# Binder edits across a helical face of archaeal ribosomal protein eL30

The surface covered by the binder is a mostly helical face of the large ribosomal subunit protein eL30 from Nitrososphaerota. It mixes exposed hydrophobic side chains, several of them methionine and leucine, with a scatter of positive charge from arginine and lysine. The binder is a 94-residue minibinder that meets this face with two helices and part of its acidic N-terminal loop.

Every structure and every effect on binding reported here is computed, taken from a structure prediction model's scoring of the interface, and none is measured.

Target sequence: MNIRKELEVISRTGKVTLGFRQSYLSLLNGKSKLVLLAKNCPSNIEKRIYMASKMVGVPIIKTELSSNEIGYILGKPFRVSTLTVLDPGSSNILEEVAPEVE

Starting binder sequence: EEEEEEEEELDEEEEELEERASKAFEEWEELVEAGALSDEDLKILRRIFKKYLLAVEQGNHERAEKLYRIFQNIIAAIRAAAGGGAAARRRRRR

Co-folded model of the target and the binder:
């Protein structure tokens, strides 16, 4: 599973929400197809994202990437502990909705 | 411009509403773990709770309060039917 490379593709070709609030609203409005969490996502944020994700039926992947790494991959000057995928673009990130296969 | 996470925008009022949401979700999780929720109960509670969270984020406090009460009433009814009935009988025996 190469989440890092898929995020690079999404940053160029797709659409994501960044950060807790944008991700949370996107989930609640039914716009998100997948949630990704940094490995160091604060537990209170992770719990609230989990809550929203379960309520709307969107899968969550807790990545091996730190929030600093995710921000770097997406070309952002800030840490990203939570993001959701709105449009995978040319990435294969949505194949991760069946992470049991890994 | 300072480095900051986009997810750190909770003020005191919003924090209080989020705590309420967390407590309600914990109650919901307890019922799920106890096997007290049918698929239909799950669908109904998900819809109401989603609308509650949206109303909170929109600043629609009246709508959020109404939806929270509906959610809690449904949880209470499910608890009464599944395990809360037993707890109510134990309280009456005391």
């Amino acid at each position: 599973m190469n989440i890092r490379k898929e995020l690079e593709v999404i940053s160029r070709t797709g659409k994501v929400t960044l950060g807790f609030r944008q991700s949370y609203l996107s989930l609640l409005n039914g716009k998100s197809k997948l949630v990704l969490l940094a490995k160091n996502c604060p537990s209170n944020i992770e719990k609230r994202i989990y809550m929203a994700s379960k309520m709307v039926g969107v899968p969550i992947i807790k990545t091996e990437l730190s929030s600093n790494e995710i921000g770097y991959i997406l070309g952002k000057p800030f840490r990203v502990s939570t993001l959701t995928v709105l449009d995978p673009g040319s990435s294969n990130i949505l194949e991760e909705v069946a992470p049991e296969v890994e | 411009e300072e480095e900051e996470e986009e997810e750190e925008e909770l003020d005191e009022e919003e924090e209080e509403l989020e705590e309420r949401a967390s407590k309600a979700f914990e109650e919901w999780e307890e019922l799920v773990e106890a096997g007290a929720l049918s698929d239909e109960d799950l669908k109904i509670l998900r819809r109401i709770f989603k609308k509650y969270l949206l109303a909170v984020e929109q600043g629609n406090h009246e709508r959020a309060e109404k939806l929270y009460r509906i959610f809690q009433n449904i949880i209470a009814a499910i608890r009464a039917a599944a395990g809360g009935g037993a707890a109510a009988r134990r309280r009456r025996r005391r």

In the starting model, binder helix 1 places Ala21, Phe25 and Trp28 against target Met51, Tyr50 and Met55, while binder Glu18 forms a salt bridge with target Arg48. Helix 2 contributes Arg46, Phe49, Lys50, Leu53 and Leu54, which lie along target Met55, Met51, Leu28, Tyr24 and Val56, and Glu57, which pairs with target Arg21. In the loop, binder Glu3 rests on target Phe78.

Each variant below is built on the incumbent, the best design so far, and replaces it only if it is predicted to bind better.

## 1. Arg46 to Lys with Lys50 to Arg

Both edits are on helix 2 and exchange one positive side chain for another. In the starting design, Arg46 lies against target Met55, and Lys50 against target Leu28 and Val56.

The pair appears to improve binding to the target, by the model's estimate, and the variant becomes the incumbent. Lys46 and Arg50 keep the same neighbors, but the pose shifts and Glu3 loses Phe78. The contacts alone do not explain the gain.

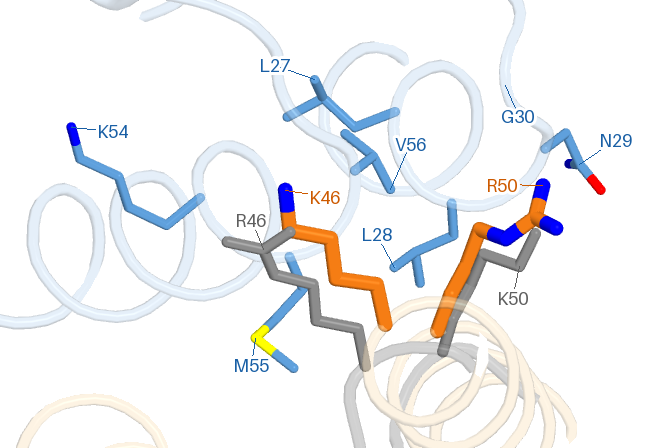
Close-up of Lys50 to Arg and Arg46 to Lys, with the old side chains in gray, the new ones in orange and target residues including Leu28, Met55 and Val56 in blue. These views use one predicted model apiece and draw its polar contacts as dashes; the text goes by what most predictions agree on, which may be fewer bonds.

## 2. Glu18 to Lys with Phe49 to Trp

Glu18, on helix 1, holds a salt bridge with target Arg48. Phe49, on helix 2, sits against target Met51 and Met55.

Checked in silico, the two edits look like a severe binder downgrade, and the incumbent stays. The model finds no reliable placement for the variant, so there are no new contacts to read. Lys18 would put positive charge beside Arg48, a likely source of repulsion, though the share owed to Trp49 is unknown.

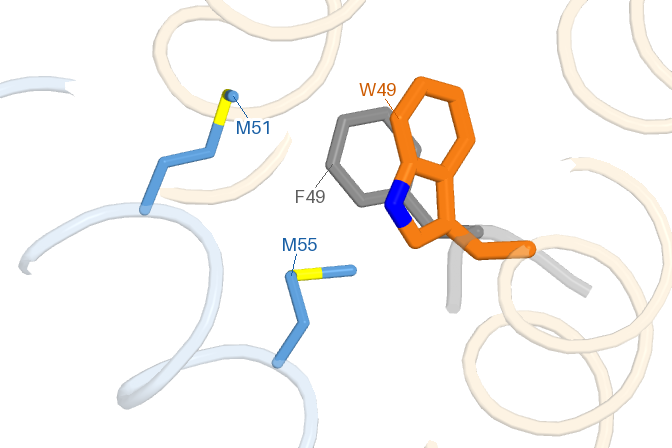
Close-up of Phe49 to Trp, the variant laid onto the earlier design's pose, with target Met51 and Met55.

## 3. Glu7 to Ile with Trp28 to Phe

Glu7, in the N-terminal loop, has no steady contact with the target. Trp28, on helix 1, rests against target Met55.

Given these edits, the model expects improved binding, and the variant becomes the incumbent. Phe28 still meets Met55, and Ile7 makes no steady contact either. Phenylalanine is smaller than tryptophan and may fit more easily here, but the contact pattern is unchanged and does not settle the matter.

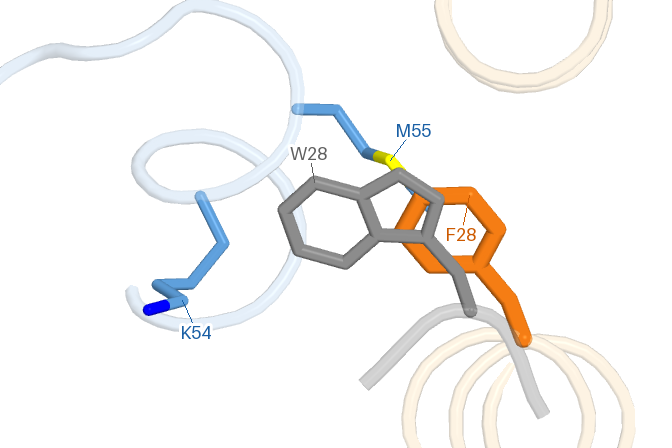
Close-up of Trp28 to Phe, with target Lys54 and Met55.

## 4. Glu18 to Lys with Glu57 to Ser

Lys18 is tried again, now with an edit near the far end of the helix 2 interface. Glu18 pairs with target Arg48. In the incumbent, Glu57 forms salt bridges with both Arg21 and Arg48 of the target and also touches Tyr24 and Leu25.

The predicted affinity of this variant, set against the incumbent, comes out far behind, and the incumbent stays. No dependable pose emerges. The edits remove two negative charges facing target arginines and add a positive one, which probably disfavors binding, but their effects cannot be separated.

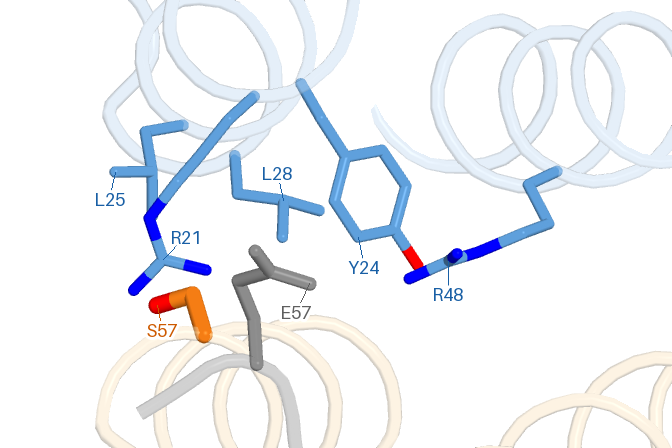
Close-up of Glu57 to Ser, the variant laid onto the earlier design's pose, with target Arg21, Tyr24, Leu25 and Arg48.

## 5. Ile7 to Leu with Glu57 to Asn

Ile7 has no steady target contact. Glu57 bridges target Arg21 and Arg48 and lies against Tyr24 and Leu25.

Once the two edits are introduced, the design is predicted to become a weaker binder, and it is not carried forward. Asn57 keeps only Tyr24. Leu7 gains target Pro42, and binder Leu53 picks up Tyr24 and Ala52, yet the variant still falls short. Neutral asparagine cannot form the salt bridges, which is the likeliest cost.

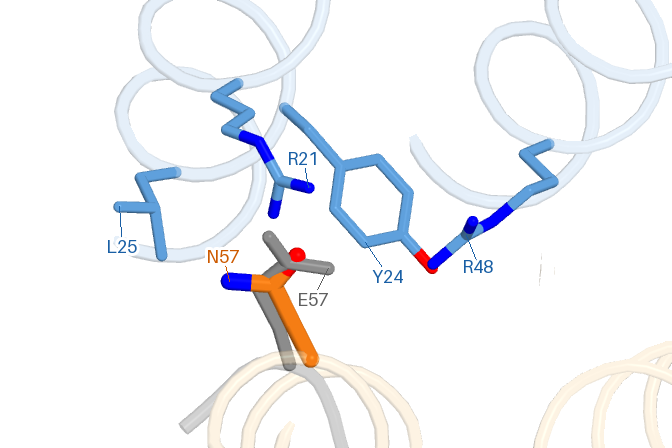
Close-up of Glu57 to Asn, with target Arg21, Tyr24, Leu25 and Arg48.

## 6. Glu5 to Gln with Leu53 to Ile

Glu5, in the loop, only grazes target Arg79. Leu53, on helix 2, sits against target Leu28.

Together these edits appear to impair predicted binding to the target badly, and the incumbent stays. The model does not settle on a trustworthy pose. Isoleucine is as hydrophobic as leucine in broad terms, so any fault at position 53 would more likely lie in shape than in polarity. The data do not show which edit is responsible.

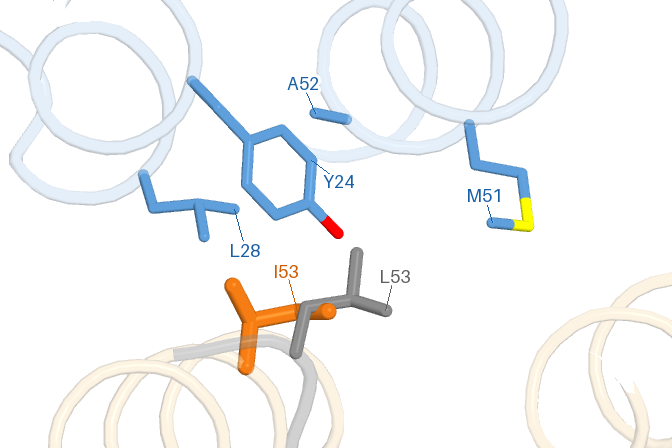
Close-up of Leu53 to Ile, the variant laid onto the earlier design's pose, with target Tyr24, Leu28, Met51 and Ala52.

## 7. Glu18 to Leu, Phe25 to His and Leu54 to Phe

Three contact residues change at once. Glu18 pairs with target Arg48. Phe25, on helix 1, touches Tyr50, Met51, Lys54 and Met55 of the target. Leu54, on helix 2, meets target Leu28.

Checked in silico, the triple edit looks like a large binder downgrade, and it is set aside. No reliable pose is returned. Histidine is more polar than phenylalanine and probably suits the two methionines less well, but with three contacts altered, the loss cannot be assigned.

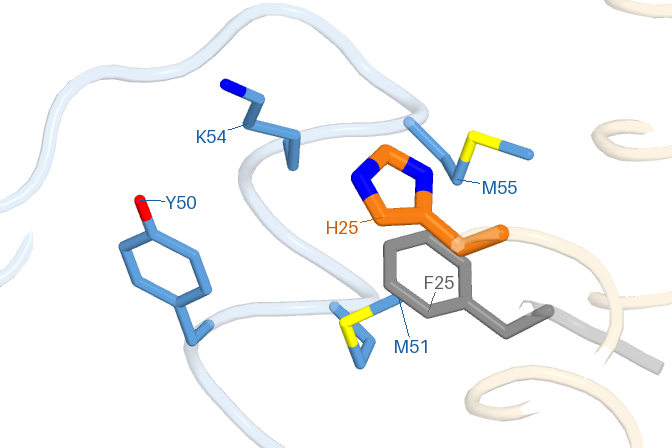
Close-up of Phe25 to His, with target Tyr50, Met51, Lys54 and Met55.

## 8. Glu6 to Tyr with Glu57 to Asp

Glu6, in the loop, lightly touches target Leu18, Gly19 and Arg79. Glu57 again holds Arg21 and Arg48 while lying against Tyr24 and Leu25.

Given these edits, the model expects diminished binding, and the incumbent stays. Tyr6 has only slight contact with Phe20, Ile45 and Arg79. Asp57 keeps its negative charge and its salt bridge with Arg21, but loses Arg48 and Tyr24. Its shorter side chain may not serve both arginines.

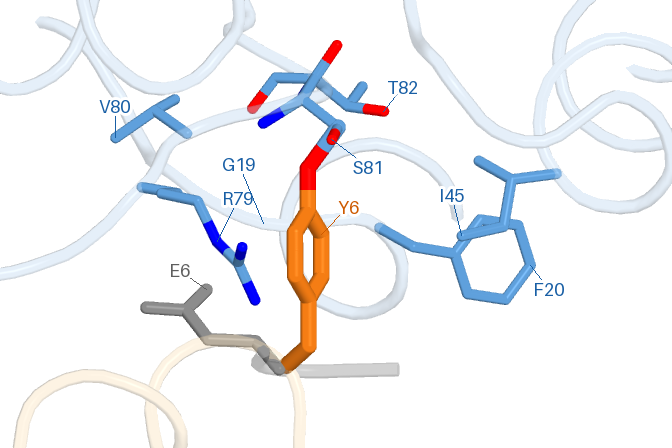
Close-up of Glu6 to Tyr, with target residues including Gly19, Phe20, Ile45 and Arg79.

## 9. Lys46 to Arg, Arg50 to Lys and Glu57 to His

The first two edits restore the starting residues on helix 2. Lys46 touches target Met55. Arg50 lies against Leu28 and Val56, and its side chain hydrogen-bonds to the backbone of Leu28. Glu57 bridges target Arg21 and Arg48.

The predicted affinity of this variant comes out behind the incumbent's, and the edits are dropped. Arg46 still meets Met55, but Lys50 keeps only Val56, and His57 retains Tyr24 and Leu25 without either salt bridge. Leu53 gains Ala52. The lost polar contacts plausibly account for the decline, in proportions that remain unknown.

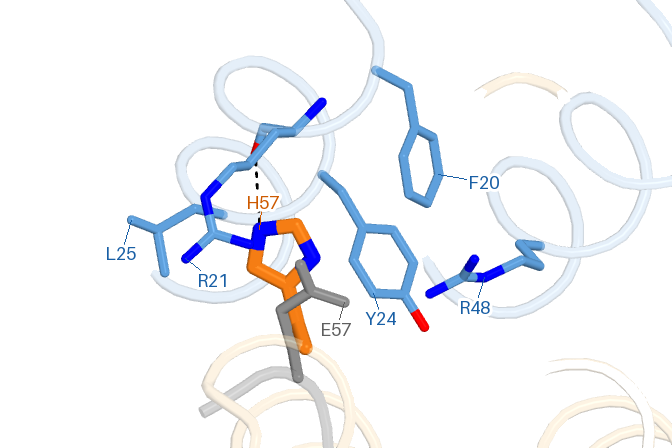
Close-up of Glu57 to His, with target residues including Arg21, Tyr24, Leu25 and Arg48.

## 10. Glu18 to Met with Phe49 to Tyr

Glu18 forms its salt bridge with target Arg48, and Phe49 sits against target Met51 and Met55.

Once both edits are made, the design is predicted to be a tighter binder, and it becomes the incumbent. Met18 gives up the salt bridge but stays in contact with Arg48, which Glu57 can still pair with. Tyr49 keeps Met55 and loses Met51, while Leu53 gains Ala52. Methionine's long, uncharged side chain may lie comfortably along Arg48, but neither edit is tested alone.

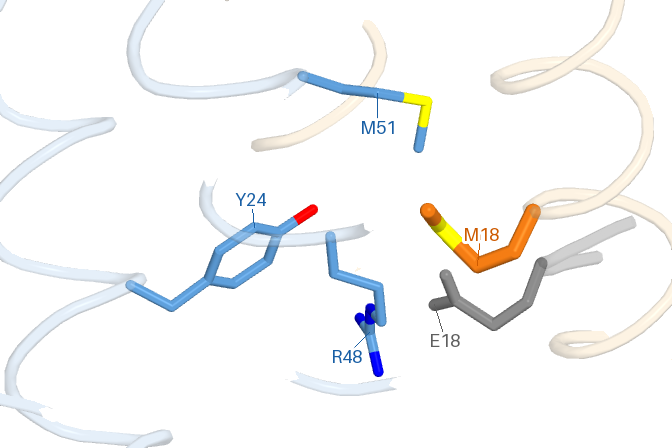
Close-up of Glu18 to Met, with target Tyr24, Arg48 and Met51.

## 11. Glu9 to Asn with Phe25 to Met

Glu9, in the loop, has no steady target contact. Phe25 touches target Tyr50, Met51, Lys54 and Met55.

The pair appears to impair predicted binding to the target greatly, and the incumbent stays. Met25 keeps Met51 and Met55 but loses Tyr50 and Lys54. Binder Glu29 forms a new salt bridge with Lys54, which does not rescue the variant. Since position 9 makes no steady contact before or after, the loss of the aromatic ring at 25 is the likelier cause.

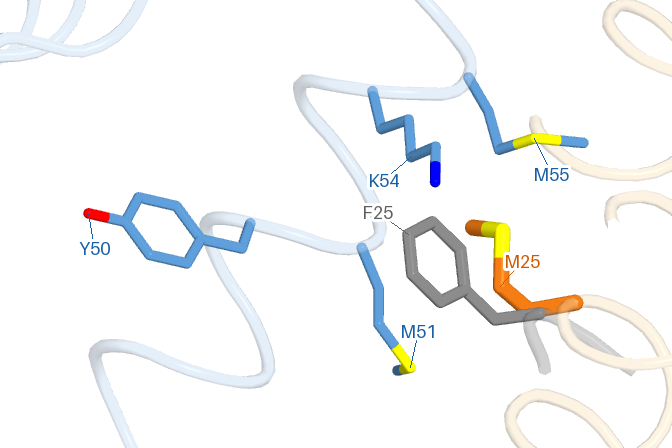
Close-up of Phe25 to Met, with target Tyr50, Met51, Lys54 and Met55.

## 12. Ala21 to Gln with Lys46 to Met

Ala21, on helix 1, makes slight contact with target Met51. Lys46, on helix 2, lies against target Met55.

Checked in silico, this variant looks like a steep binder downgrade, and it is not carried forward. The binder takes up a different pose, in which Gln21 lightly meets Asn29 and Met46 still touches Met55. The larger, polar glutamine may disturb the fit of helix 1, but the contacts do not establish this.

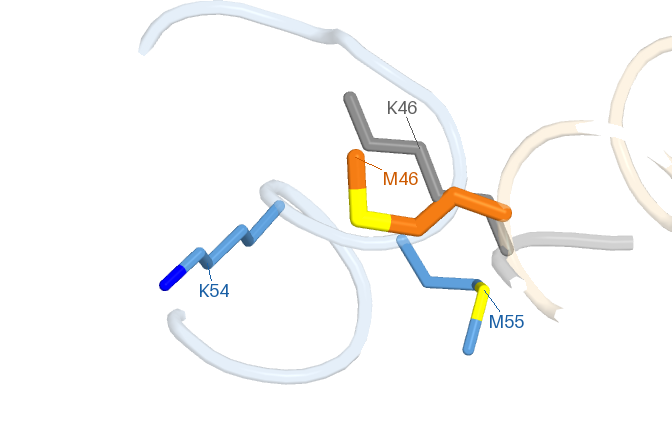
Close-up of Lys46 to Met, with target Lys54 and Met55.

## 13. Glu4 to Asp with Leu53 to Met

Glu4, in the loop, rests on target Phe78. Leu53 now lies against target Leu28 and Ala52.

Given these edits, the model expects much diminished binding, and the incumbent stays. It offers no pose worth interpreting. Both replacements are conservative, one keeping the charge and the other the hydrophobic character, so simple chemistry does not explain the size of the drop.

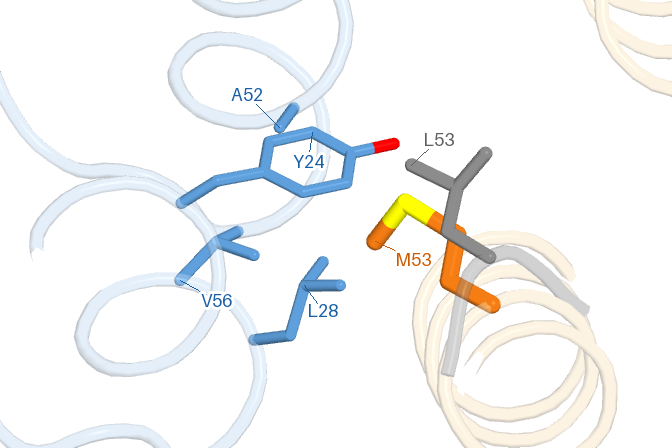
Close-up of Leu53 to Met, the variant laid onto the earlier design's pose, with target Tyr24, Leu28, Ala52 and Val56.

## 14. Leu45 to Ile with Arg50 to Met

Leu45, on helix 2, has marginal contact with target Met55. Arg50 touches Leu28 and Val56 and hydrogen-bonds to the Leu28 backbone.

The predicted affinity, set against the incumbent's, comes out far behind, and the variant is rejected. Ile45 loses its slight contact. Met50 stays against Leu28 and Val56, but its side chain cannot replace arginine's hydrogen bond. That missing bond is a reasonable suspect, with some contribution from position 45 still possible.

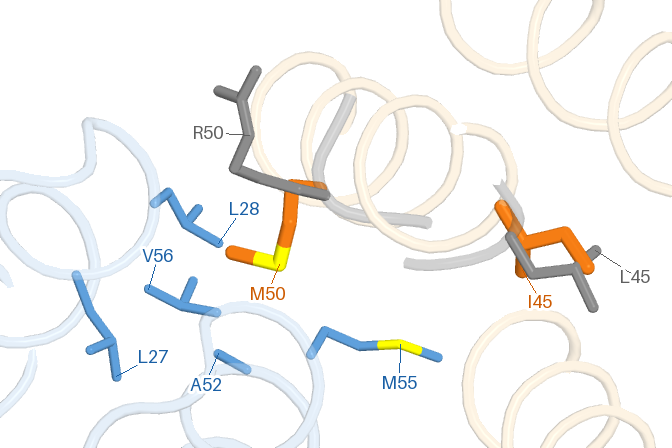
Close-up of Arg50 to Met and Leu45 to Ile, with target residues including Leu28, Met55 and Val56.

## 15. Leu53 to Asn with Leu54 to Glu

These neighbors on helix 2 both face hydrophobic target residues: Leu53 meets Leu28 and Ala52, and Leu54 meets Leu28.

With both edits in place, the design is predicted to become a far weaker binder, and the incumbent stays. No credible pose is found. Replacing two hydrophobic side chains with a polar and a charged one probably strips the helix of what suits Leu28, though the two positions are not separated.

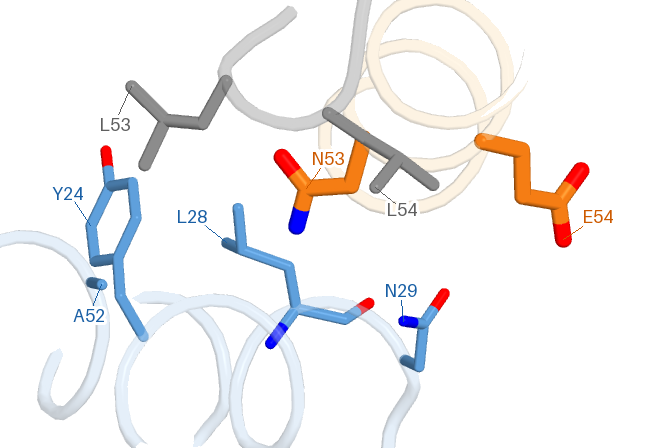
Close-up of Leu53 to Asn and Leu54 to Glu, the variant laid onto the earlier design's pose, with target Tyr24, Leu28, Asn29 and Ala52.

## 16. Phe25 to Glu with Glu57 to Asp

Phe25 touches Tyr50, Met51, Lys54 and Met55 of the target. Glu57 bridges target Arg21 and Arg48 and also meets Tyr24 and Leu25.

The two edits appear to impair predicted binding to the target heavily, and they are not kept. The model gives no firm placement. A charged side chain at 25 is poorly matched to Met51 and Met55, despite Lys54 nearby, and this probably matters, but Asp57 may add to the loss.

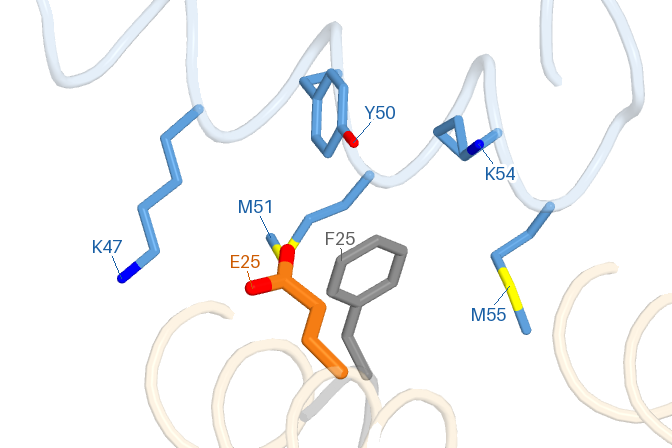
Close-up of Phe25 to Glu, the variant laid onto the earlier design's pose, with target residues including Tyr50, Met51, Lys54 and Met55.

## 17. Ile7 to Arg with Tyr49 to Trp

Ile7 lightly touches target Phe20. Tyr49, on helix 2, lies against target Met55.

Checked in silico, the pair looks like a pronounced binder downgrade, and the incumbent stays. The pose is different, and Arg7 has no steady contact. Trp49 keeps Met55 and even gains a hydrogen bond to the Leu28 backbone, so its local contacts do not explain the loss. Tryptophan's bulk may be what displaces the helix, but Arg7 could also contribute.

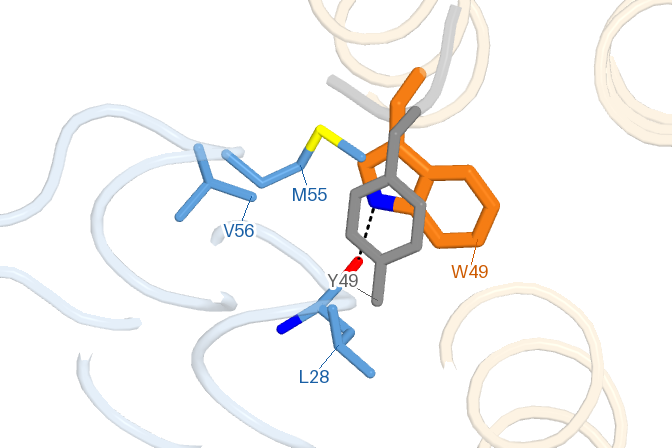
Close-up of Tyr49 to Trp, the old binder laid onto the new pose, with target Leu28, Met55 and Val56.

## 18. Glu1 to Asn, Leu10 to Glu and Ser22 to Glu

Glu1 has no steady target contact. Leu10, also in the loop, rests on target Arg48. Ser22, on helix 1, only brushes target Lys47 and Met51.

Given the three edits, the model expects improved binding, and the variant becomes the incumbent. Asn1 and Glu10 make no steady contact, so Leu10's touch on Arg48 is lost. Glu22 lies firmly against Lys47 and Met51 and forms a salt bridge with Lys47. That opposite-charge pairing is the clearest candidate for the gain, though it is not isolated.

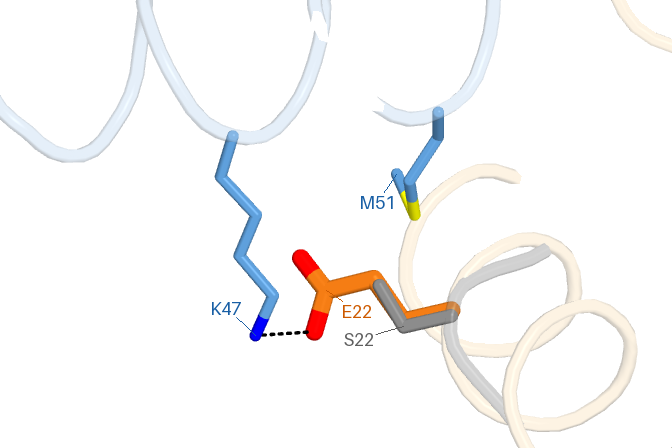
Close-up of Ser22 to Glu, with target Lys47 and Met51.

## The final design

This last variant is the best overall, and its predicted binding is far better than that of the starting design.

Final binder sequence: NEEEEEIEEEDEEEEELMERAEKAFEEFEELVEAGALSDEDLKILKRIYRKYLLAVEQGNHERAEKLYRIFQNIIAAIRAAAGGGAAARRRRRR

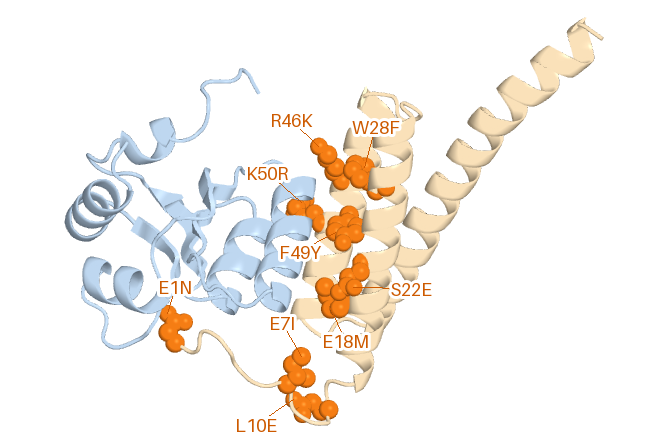
The whole final complex, with the target in pale blue, the binder in pale orange and the side chains that differ from the start shown as orange spheres.

## What this surface wants from a binder

The predictions favor a hydrophobic core with charges placed around it. On helix 1, position 25 calls for phenylalanine against target Tyr50, Met51, Lys54 and Met55. Histidine, methionine and glutamate all fare far worse there, always alongside other edits, with methionine the most telling case. Phenylalanine at 28 also serves Met55.

On helix 2, leucines at 53 and 54 suit target Leu28. Isoleucine, methionine and asparagine at 53, and phenylalanine and glutamate at 54, appear only in variants that lose badly, so leucine is the safer choice at both, even though no single swap is isolated. Position 50 favors arginine, which reaches the Leu28 backbone as well as Val56. Tyrosine at 49 belongs to an improved variant, whereas tryptophan there sits in two poor ones.

The charges need to oppose the target's own. Glutamate at 57 pairs with target Arg21 and Arg48, and serine, asparagine, histidine and even aspartate all accompany losses. Glutamate at 22 answers Lys47. At 18, methionine is the best seen beside Arg48, while lysine accompanies two large losses and is best avoided.

The predictions therefore advise against polar or charged side chains facing Met51, Met55 and Leu28, positive charge beside Arg48, and extra bulk at position 49. Because nearly every lesson comes from combined edits, single changes at these positions would be the most useful next test.